The target is a GIY-YIG domain-containing protein.

Target sequence: MDHKAYMYVLECRDGSYYTGYTTDMKRRLAVHNSGKGAKYTRARLPVKLIYAQGFASKEEAMSAEALLKRKKRPQKERFLSENQDRNLLILNENQRSN

Starting minibinder sequence: SEEEKEAMEYAKKRHKLIEILAKKEAKKYGVEDMEAAKEIINDAFSDALQENTSIFGMSVKELYNYVLGYIENNKEYYKKLFQ

The predicted pose of the binder on its target:
């Protein structure tokens, strides 16, 4: 519960990526898949959460979203590969064994 | 880097404007759930950035007008989200 906000990446049905920002990942994923999310994802359902990274401030998460969104696909892939140590999807899985 | 500084400046502008635009649009549609209104405005910013990355460098005034215009140009979609 140390994070104020998240930058996340969805993989859409057509294989494209959507980078987003939220303060509540569980609710946000449900909103996207229900068709009430962003226009981009609504046209490309279903979507799958493939990356989530927490930040101490909303501005940091929004900045991360903007930076990643501007990258071309190869650079997005490189970012995701290189930053798995920050990926909450992997960290949460590891924390289950406590 | 210059790109990281620009992104942080954009984020600060966006964070401030989400509050302002959410209040405006929530009042327009009679929506009581301010958090829901903020999420819809947040989506508008993300969709606008997806379509035009040059908004990244806009002034606060330019960004406000751009996103408000974006919502109006897509008003059938956003009207449904606020209803």
């Amino acid at each position: 519960m140390d994070h104020k906000a998240y930058m996340y990446v969805l993989e859409c049905r057509d294989g494209s990526y959507y980078t987003g920002y939220t303060t509540d990942m569980k609710r946000r994923l449900a909103v996207h898949n229900s068709g009430k999310g962003a226009k981009y994802t609504r046209a490309r359902l279903p979507v799958k959460l493939i990356y989530a990274q927490g930040f101490a401030s909303k501005e940091e998460a929004m900045s991360a979203e903007a930076l990643l969104k501007r990258k071309k696909r190869p650079q997005k892939e490189r970012f995701l590969s290189e930053n798995q140590d920050r990926n909450l999807l992997i960290l949460n899985e590891n924390q289950r064994s406590n | 880097s210059e790109e990281e500084k620009e992104a942080m400046e954009y984020a600060k502008k966006r964070h401030k404007l989400i509050e302002i635009l959410a209040k405006k649009e929530a009042k327009k549609y009679g929506v009581e759930d301010m958090e829901a209104a903020k999420e819809i405005i947040n989506d508008a910013f993300s969709d606008a950035l997806q379509e035009n990355t040059s908004i990244f460098g806009m002034s606060v005034k330019e960004l406000y007008n751009y996103v408000l215009g974006y919502i109006e140009n897509n008003k059938e979609y956003y009207k449904k989200l606020f209803q």

All structures and outcomes described here are computed predictions, not measurements, and may not reflect real binding.

## Round 1: A7H

Ala7, in the binder's first helix, rested against target Ser63 and Leu67. Its substitution by histidine was flagged as a possible loss of predicted affinity. His7 kept those neighbors, reached target Ala66 and hydrogen-bonded to target Arg70. The added contacts do not explain the loss, although the ring may have been too bulky between the two helices. The starting design remained the running best.

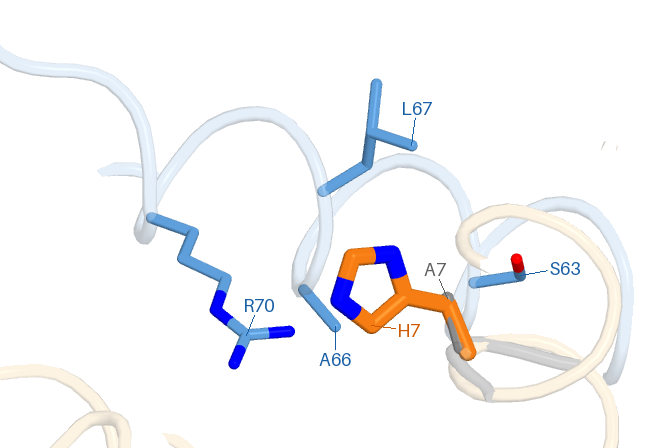
A7H, with the old side chain in gray, the new one in orange, and target Ser63, Ala66, Leu67 and Arg70 in blue. Each close-up shows one of several predicted models, with close polar atoms joined by dashes; the text counts only contacts that most of the models share.

## Round 2: K12H

Binder Lys12, also in helix 1, only grazed target Glu59. With histidine in its place, binding was predicted to be preserved. His12 settled more closely against Glu59, but this contact apparently added little, and the substitution was not kept.

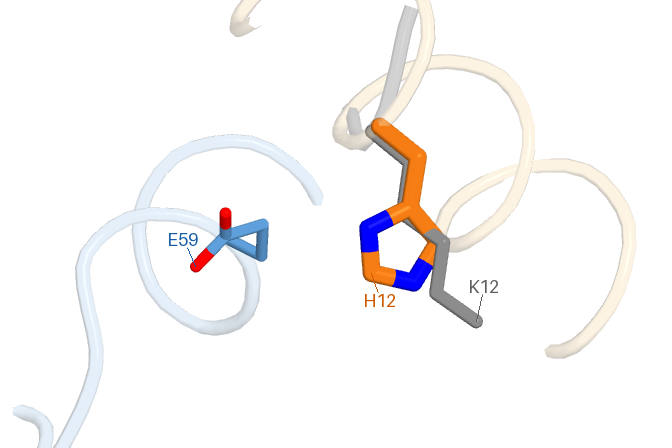
K12H beside target Glu59.

## Round 3: E3D

Binder Glu3 lay against target Leu67. Shortening it to aspartate was expected to leave binding as it was. Asp3 gave up that packing and formed a salt bridge with target Arg70, perhaps an even trade. The running best retained Glu3.

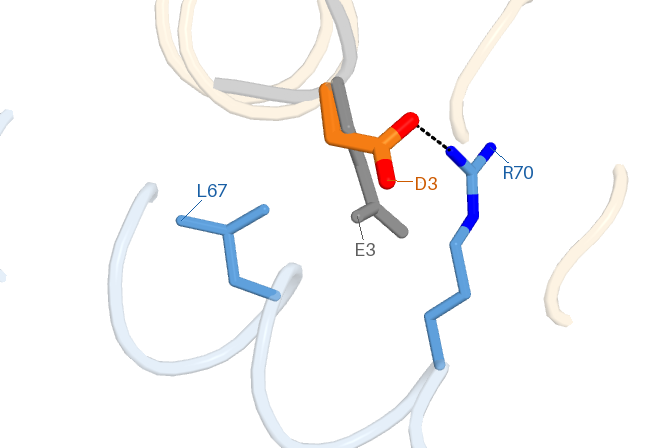
E3D with target Leu67 and Arg70.

## Round 4: A11G

The methyl group of binder Ala11 sat among target Glu59, Met62 and Ser63. Its removal by A11G registered as possibly neutral for predicted affinity. Gly11 scarcely reached those residues, but the backbone of binder Ala7 and Met8 gained hydrogen bonds to target Ser63, which may have offset the lost packing. Alanine was retained.

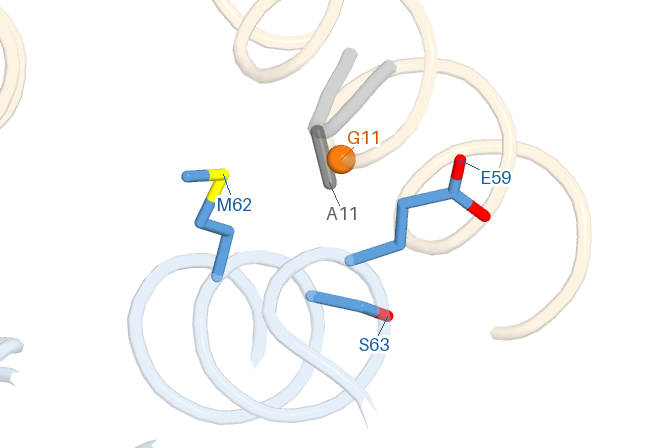
A11G facing target Glu59, Met62 and Ser63.

## Round 5: T53P

Thr53, in the binder's third helix, leaned on target Arg70. Modelled binding held steady when it became proline. Pro53 made only glancing contact with Arg70, and the salt bridge from binder Glu6 to that arginine disappeared. Neither interaction therefore seemed decisive in this setting. The substitution was set aside.

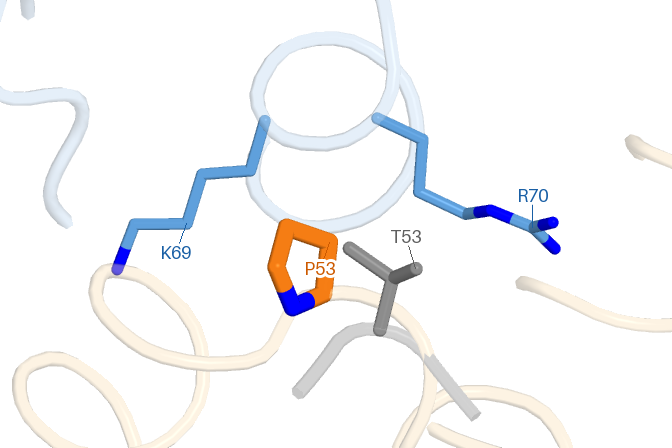
T53P near target Lys69 and Arg70.

## Round 6: R14L

Binder Arg14, in helix 1, lay along target Met62 and formed a salt bridge with target Glu65. Replacing it with leucine was expected to weaken binding, so arginine stayed.

Leu14 still touched Met62 but had no charge to offer Glu65. Elsewhere, binder Ser46 and Asp47 gained hydrogen bonds, while binder Lys38 came close to the similarly charged target Lys58. The missing salt bridge, perhaps compounded by this repulsion, was the likeliest cause.

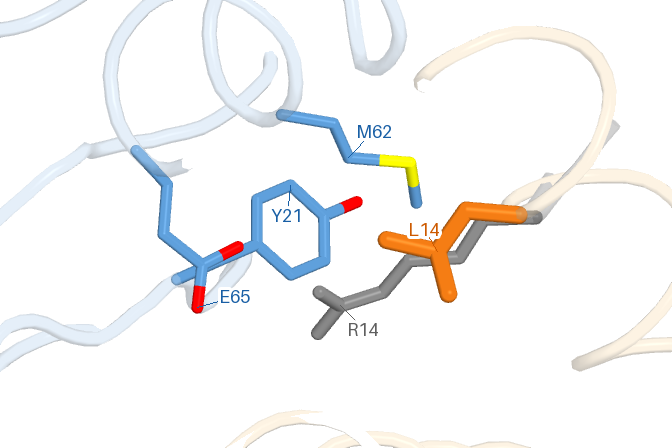
R14L with target Tyr21, Met62 and Glu65.

## Round 7: M8R and D47L

Binder Met8, which packed against target Glu59 and Glu60, became arginine, and binder Asp47, which touched target Ala38 from helix 2, became leucine. The prediction pointed to a possible loss of affinity.

Arg8 formed no salt bridge with the glutamates, leaving them and merely brushing target Ser63. Leu47 contacted target Ala38 and Lys39. Lost methionine packing or the removal of an acid beside a lysine could each have been responsible, but their effects could not be separated. Neither substitution was kept.

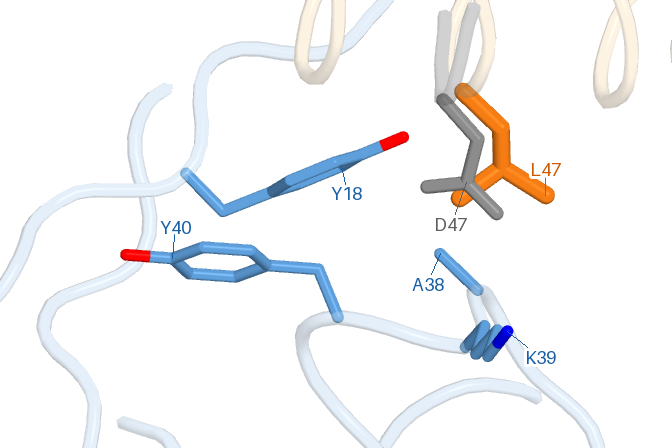
D47L among target Tyr18, Ala38, Lys39 and Tyr40.

## Round 8: D43E

Binder Asp43, in helix 2, lay against target Arg28 and formed a salt bridge with it. Under D43E, predicted binding was essentially unchanged. The longer glutamate maintained both interactions and also reached target Ala38, suggesting that either acid could serve the arginine. Aspartate remained in the running best.

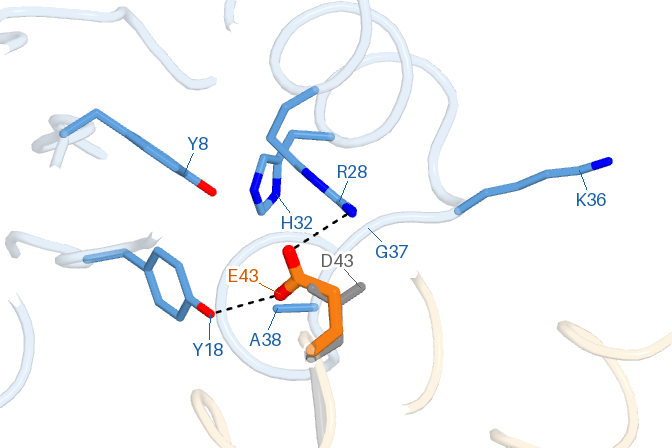
D43E with target residues including Tyr18, Arg28, His32 and Ala38.

## Round 9: F56I

Binder Phe56, in helix 3, packed against target Ala66 and Arg70. Its substitution by isoleucine was expected to improve binding. Ile56 had the same partners, and binder Leu49 gained contact with target Glu65. A compact, branched side chain may have let this part of the binder sit more snugly on the target helix than the aromatic ring did. F56I was carried forward in the new running best.

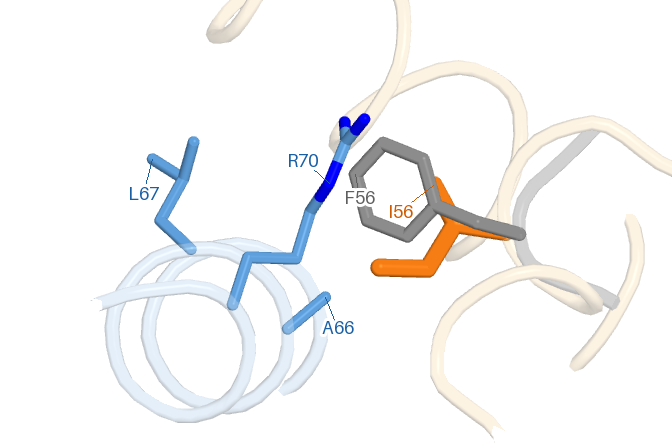
F56I against target Ala66, Leu67 and Arg70.

## Round 10: E4L

Binder Glu4, in helix 1, only skimmed target Ser63 and Leu67. Changing it to leucine was marked as possibly having no effect on computed affinity. Leu4 remained just as marginal, although binder Met8 picked up contact with Ser63. The position probably lay too near the edge of the interface for a hydrophobic group to be buried. E4L was not adopted.

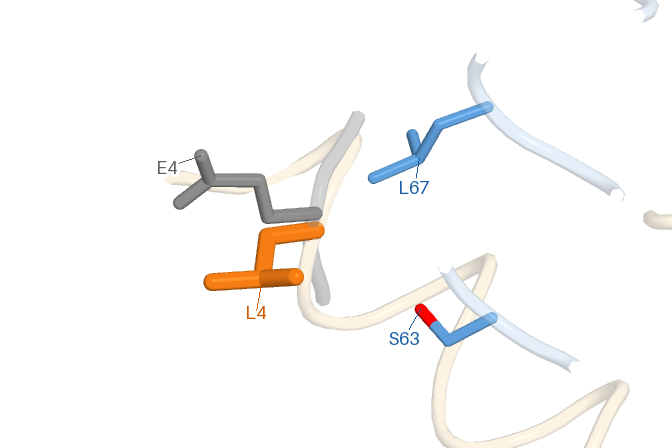
E4L near target Ser63 and Leu67.

## Round 11: Y77F

Tyr77, in the binder's fourth helix, hydrogen-bonded to the backbone of target loop residues Lys36 and Gly37 and rested on target Arg42. With its hydroxyl removed by Y77F, binding was predicted to be stronger.

Phe77 lost those hydrogen bonds but packed against target Lys39 as well as Arg42. Binder Asn74 also settled onto Lys39, and binder Asn42 gained a hydrogen bond to the backbone of target Tyr21. Lysine and arginine have hydrocarbon stems, and a ring no longer tethered to the loop may have fitted them better. Y77F joined F56I in the running best.

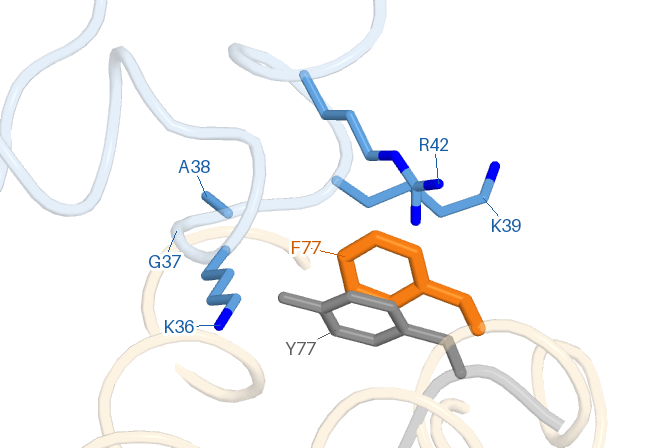
Y77F with target Lys36, Gly37, Ala38, Lys39 and Arg42.

## Round 12: E4Y and Y70D

Binder Glu4, at the fringe of target Ser63 and Leu67, became tyrosine, while binder Tyr70, which just reached target Lys39 from helix 4, became aspartate. Together they were expected to make little difference to binding.

Tyr4 only brushed target Glu60, Ser63 and Leu67. Binder Asp70 and Asp47 each formed a salt bridge with Lys39. Exposed ion pairs compete with water, which may be why no net benefit appeared. Both substitutions were dropped.

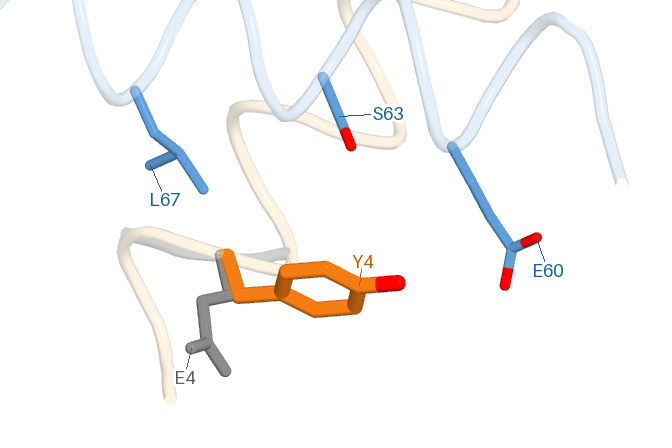
E4Y near target Glu60, Ser63 and Leu67.

## Round 13: S46E and N74R

Binder Ser46, in helix 2, hydrogen-bonded to target Glu65 and, through its backbone, to target Lys69. Binder Asn74 touched and hydrogen-bonded to target Lys39. Their substitution by glutamate and arginine, respectively, signalled a possible drop in predicted affinity.

Glu46 reached target Tyr18, Gly20 and Tyr21 and paired with target Arg28, but it also placed a negative charge beside Glu65. Arg74 similarly placed a positive charge beside Lys39. Binder Asn42, Asp47 and Gln50 all lost hydrogen bonds to the target backbone. Repulsion at either site, with these losses, plausibly outweighed the new contacts, and the pair was rejected.

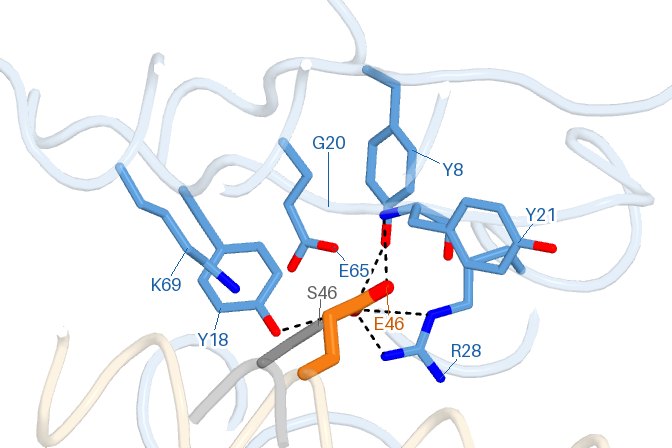
S46E with target residues including Tyr18, Tyr21, Arg28, Glu65 and Lys69.

## Round 14: D43E

D43E was tried again, now alongside Ile56 and Phe77, in a binder whose Asp43 paired with target Arg28 and touched target Ala38. Binding was computed to be preserved. Glu43 kept the salt bridge, and binder Glu51 gained one with target Lys39, but binder Asn42, Asp47 and Gln50 lost hydrogen bonds to the target backbone. Gains and losses may have cancelled, and the running best was unchanged.

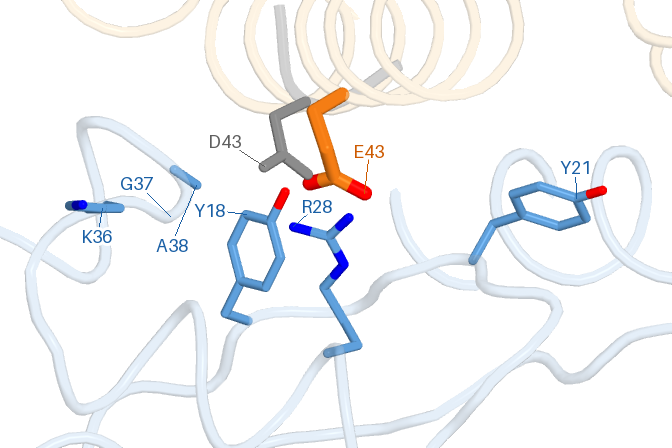
D43E with target residues including Tyr18, Tyr21, Arg28 and Ala38.

## Round 15: D43E and K80E

Binder Asp43, still engaging target Arg28 and Ala38, became glutamate together with binder Lys80, a helix 4 residue with no stable target contact. The combination was expected to strengthen binding, and both substitutions entered the running best.

Glu80 formed a salt bridge with target Arg42. Glu43 retained the aspartate's partners while also packing against and hydrogen-bonding to target Tyr18, and binder Phe77 gained contact with Ala38. Because D43E alone had been neutral in the same background, K80E appeared to make the difference. It was never tested alone, however, and may have depended on Glu43.

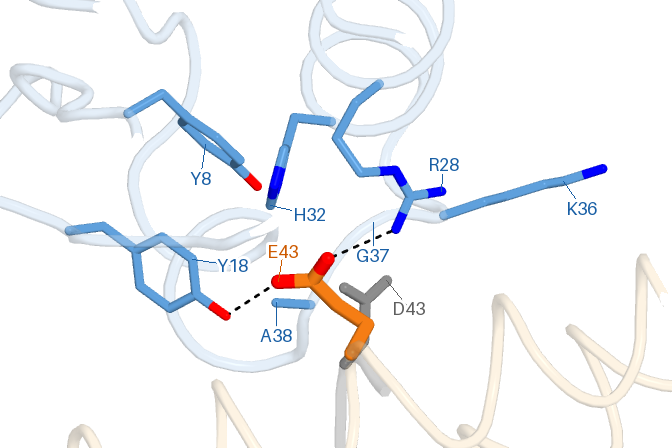
D43E among target residues including Tyr8, Tyr18, Arg28 and Ala38.

## Round 16: T53Y and F77W

Binder Thr53, now against target Lys69 and Arg70, became tyrosine, and binder Phe77, against target Ala38, Lys39 and Arg42, became tryptophan. The pair was flagged for a possible decline in modelled affinity.

Tyr53 kept only Arg70, whereas Trp77 extended to target Lys36. Binder Glu43 lost its hold on target Tyr18, and binder Asn42 its bond to the target backbone, although binder Glu3 and Asp47 gained polar contacts. Either larger side chain might have displaced helix 2. Neither was retained.

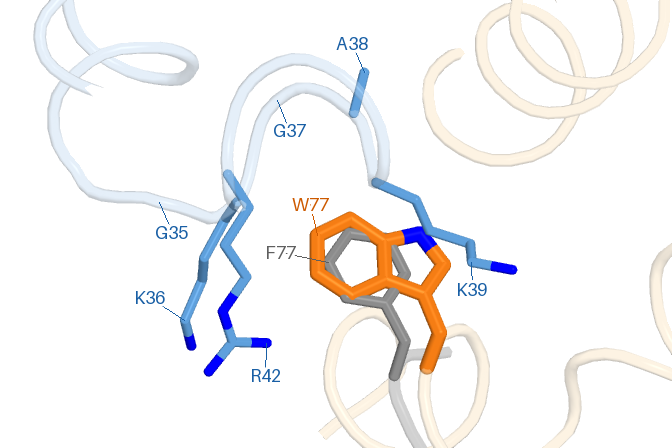
F77W with target residues including Lys36, Ala38, Lys39 and Arg42.

## Round 17: A7T

Binder Ala7 still rested on target Ser63 and Leu67. With threonine there, predicted binding stayed about the same. Thr7 added a hydrogen bond to Ser63 and contact with target Ala66. Elsewhere, binder Glu43 reached target Gly37, while binder Asn42 lost its bond to the backbone of target Tyr21. Taken with A7H, this suggested room for a small side chain but not a ring. Alanine was kept.

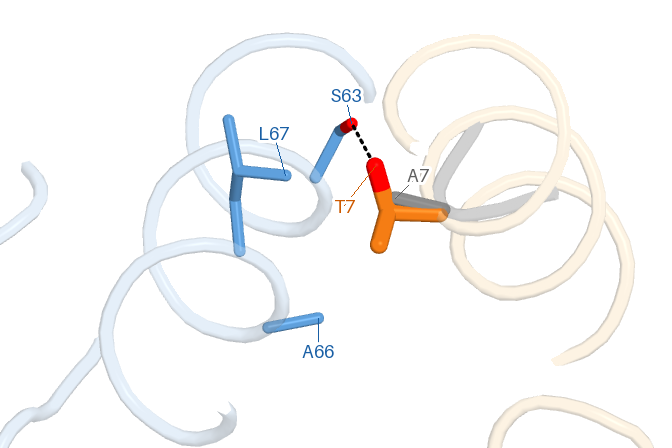
A7T against target Ser63, Ala66 and Leu67.

## Round 18: E6D and D47W

Binder Glu6 formed a salt bridge with target Arg70. Binder Asp47 lay against target Ala38 and Lys39, hydrogen-bonded to the backbone of target Lys39 and Tyr40, and engaged target Tyr18 through its own backbone. Introducing E6D and D47W together was expected to weaken binding.

Asp6 made no lasting contact, and Trp47 only packed against Lys39. Binder Asn42 and Asn74 also lost interactions. Tryptophan cannot accept hydrogen bonds as a carboxylate does, which offered a likely explanation, although the shortened acid at position 6 may have contributed. The pair was discarded.

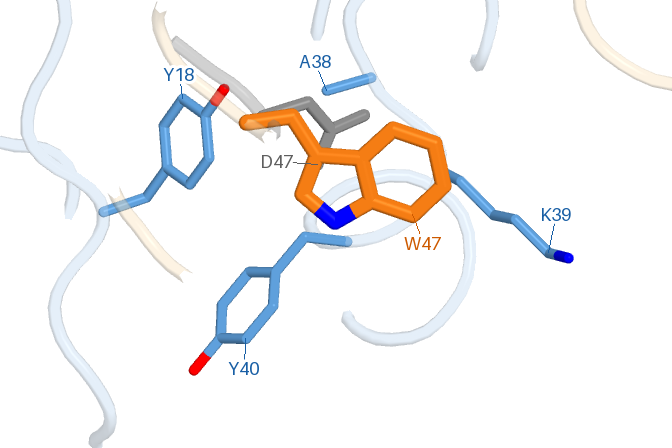
D47W among target Tyr18, Ala38, Lys39 and Tyr40.

## Round 19: H15A

Binder His15, in helix 1, contacted target Lys58, Glu59 and Met62 and hydrogen-bonded to Glu59. Trimming it to alanine came out as possibly neutral for predicted affinity. Ala15 still touched Glu59 and Met62, while binder Glu39 lost its packing against target Arg28. The histidine's hydrogen bond apparently contributed little. H15A was not carried forward.

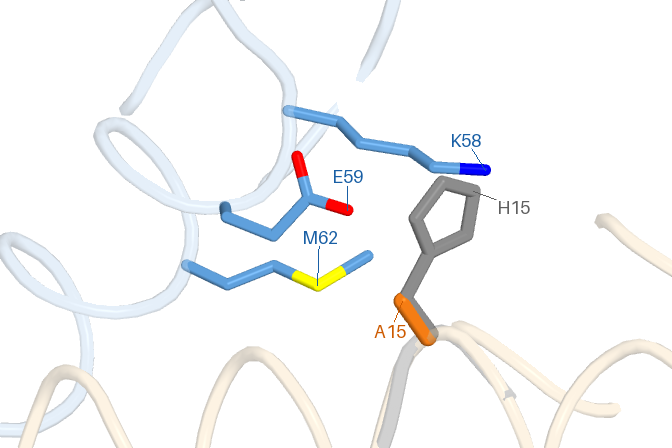
H15A with target Lys58, Glu59 and Met62.

## The resulting design

The overall best design came from round 15 and carried D43E, F56I, Y77F and K80E. It was predicted to bind far better than the starting design, and its interface was modelled with confidence.

Final sequence: SEEEKEAMEYAKKRHKLIEILAKKEAKKYGVEDMEAAKEIINEAFSDALQENTSIIGMSVKELYNYVLGYIENNKEFYKELFQ

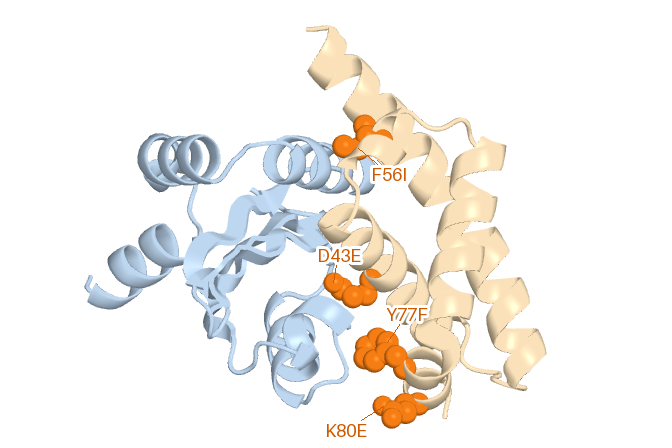
The whole final complex, with the target in pale blue, the binder in pale orange and the side chains that differ from the start as orange spheres.

## What the target wants from a binder

Along the target helix from Lys58 to Arg70, the predictions favored compact packing. That meant a small residue at binder position 7 and isoleucine over phenylalanine at 56, with binder Tyr10 and Leu49 also lying against target Ala66. Binder position 14 did better with arginine, which could pair with target Glu65, than with leucine. Binder positions 3, 4, 11, 12 and 15 tolerated the substitutions tried without benefiting.

In binder helix 2, the favored arrangement was polar: acids at 39 and 43 facing target Arg27 and Arg28, serine at 46, and Asn42, Asp47 and Gln50 hydrogen-bonded to the target backbone. In helix 4, the predictions favored asparagine at 74 beside target Lys39, phenylalanine at 77 against target Lys39 and Arg42, and glutamate at 80 to pair with Arg42, at least when binder Glu43 was present.

The predictions argued against histidine at binder position 7 and against losing the charge at 14. On the weaker evidence of paired substitutions, they also disfavored like charges beside target Glu65 or Lys39, hydrophobic replacements for binder Asp47, and larger aromatic residues at binder positions 53 and 77. Extra contacts alone were a poor guide to predicted affinity, particularly when existing hydrogen bonds to the target backbone were lost in helix 2.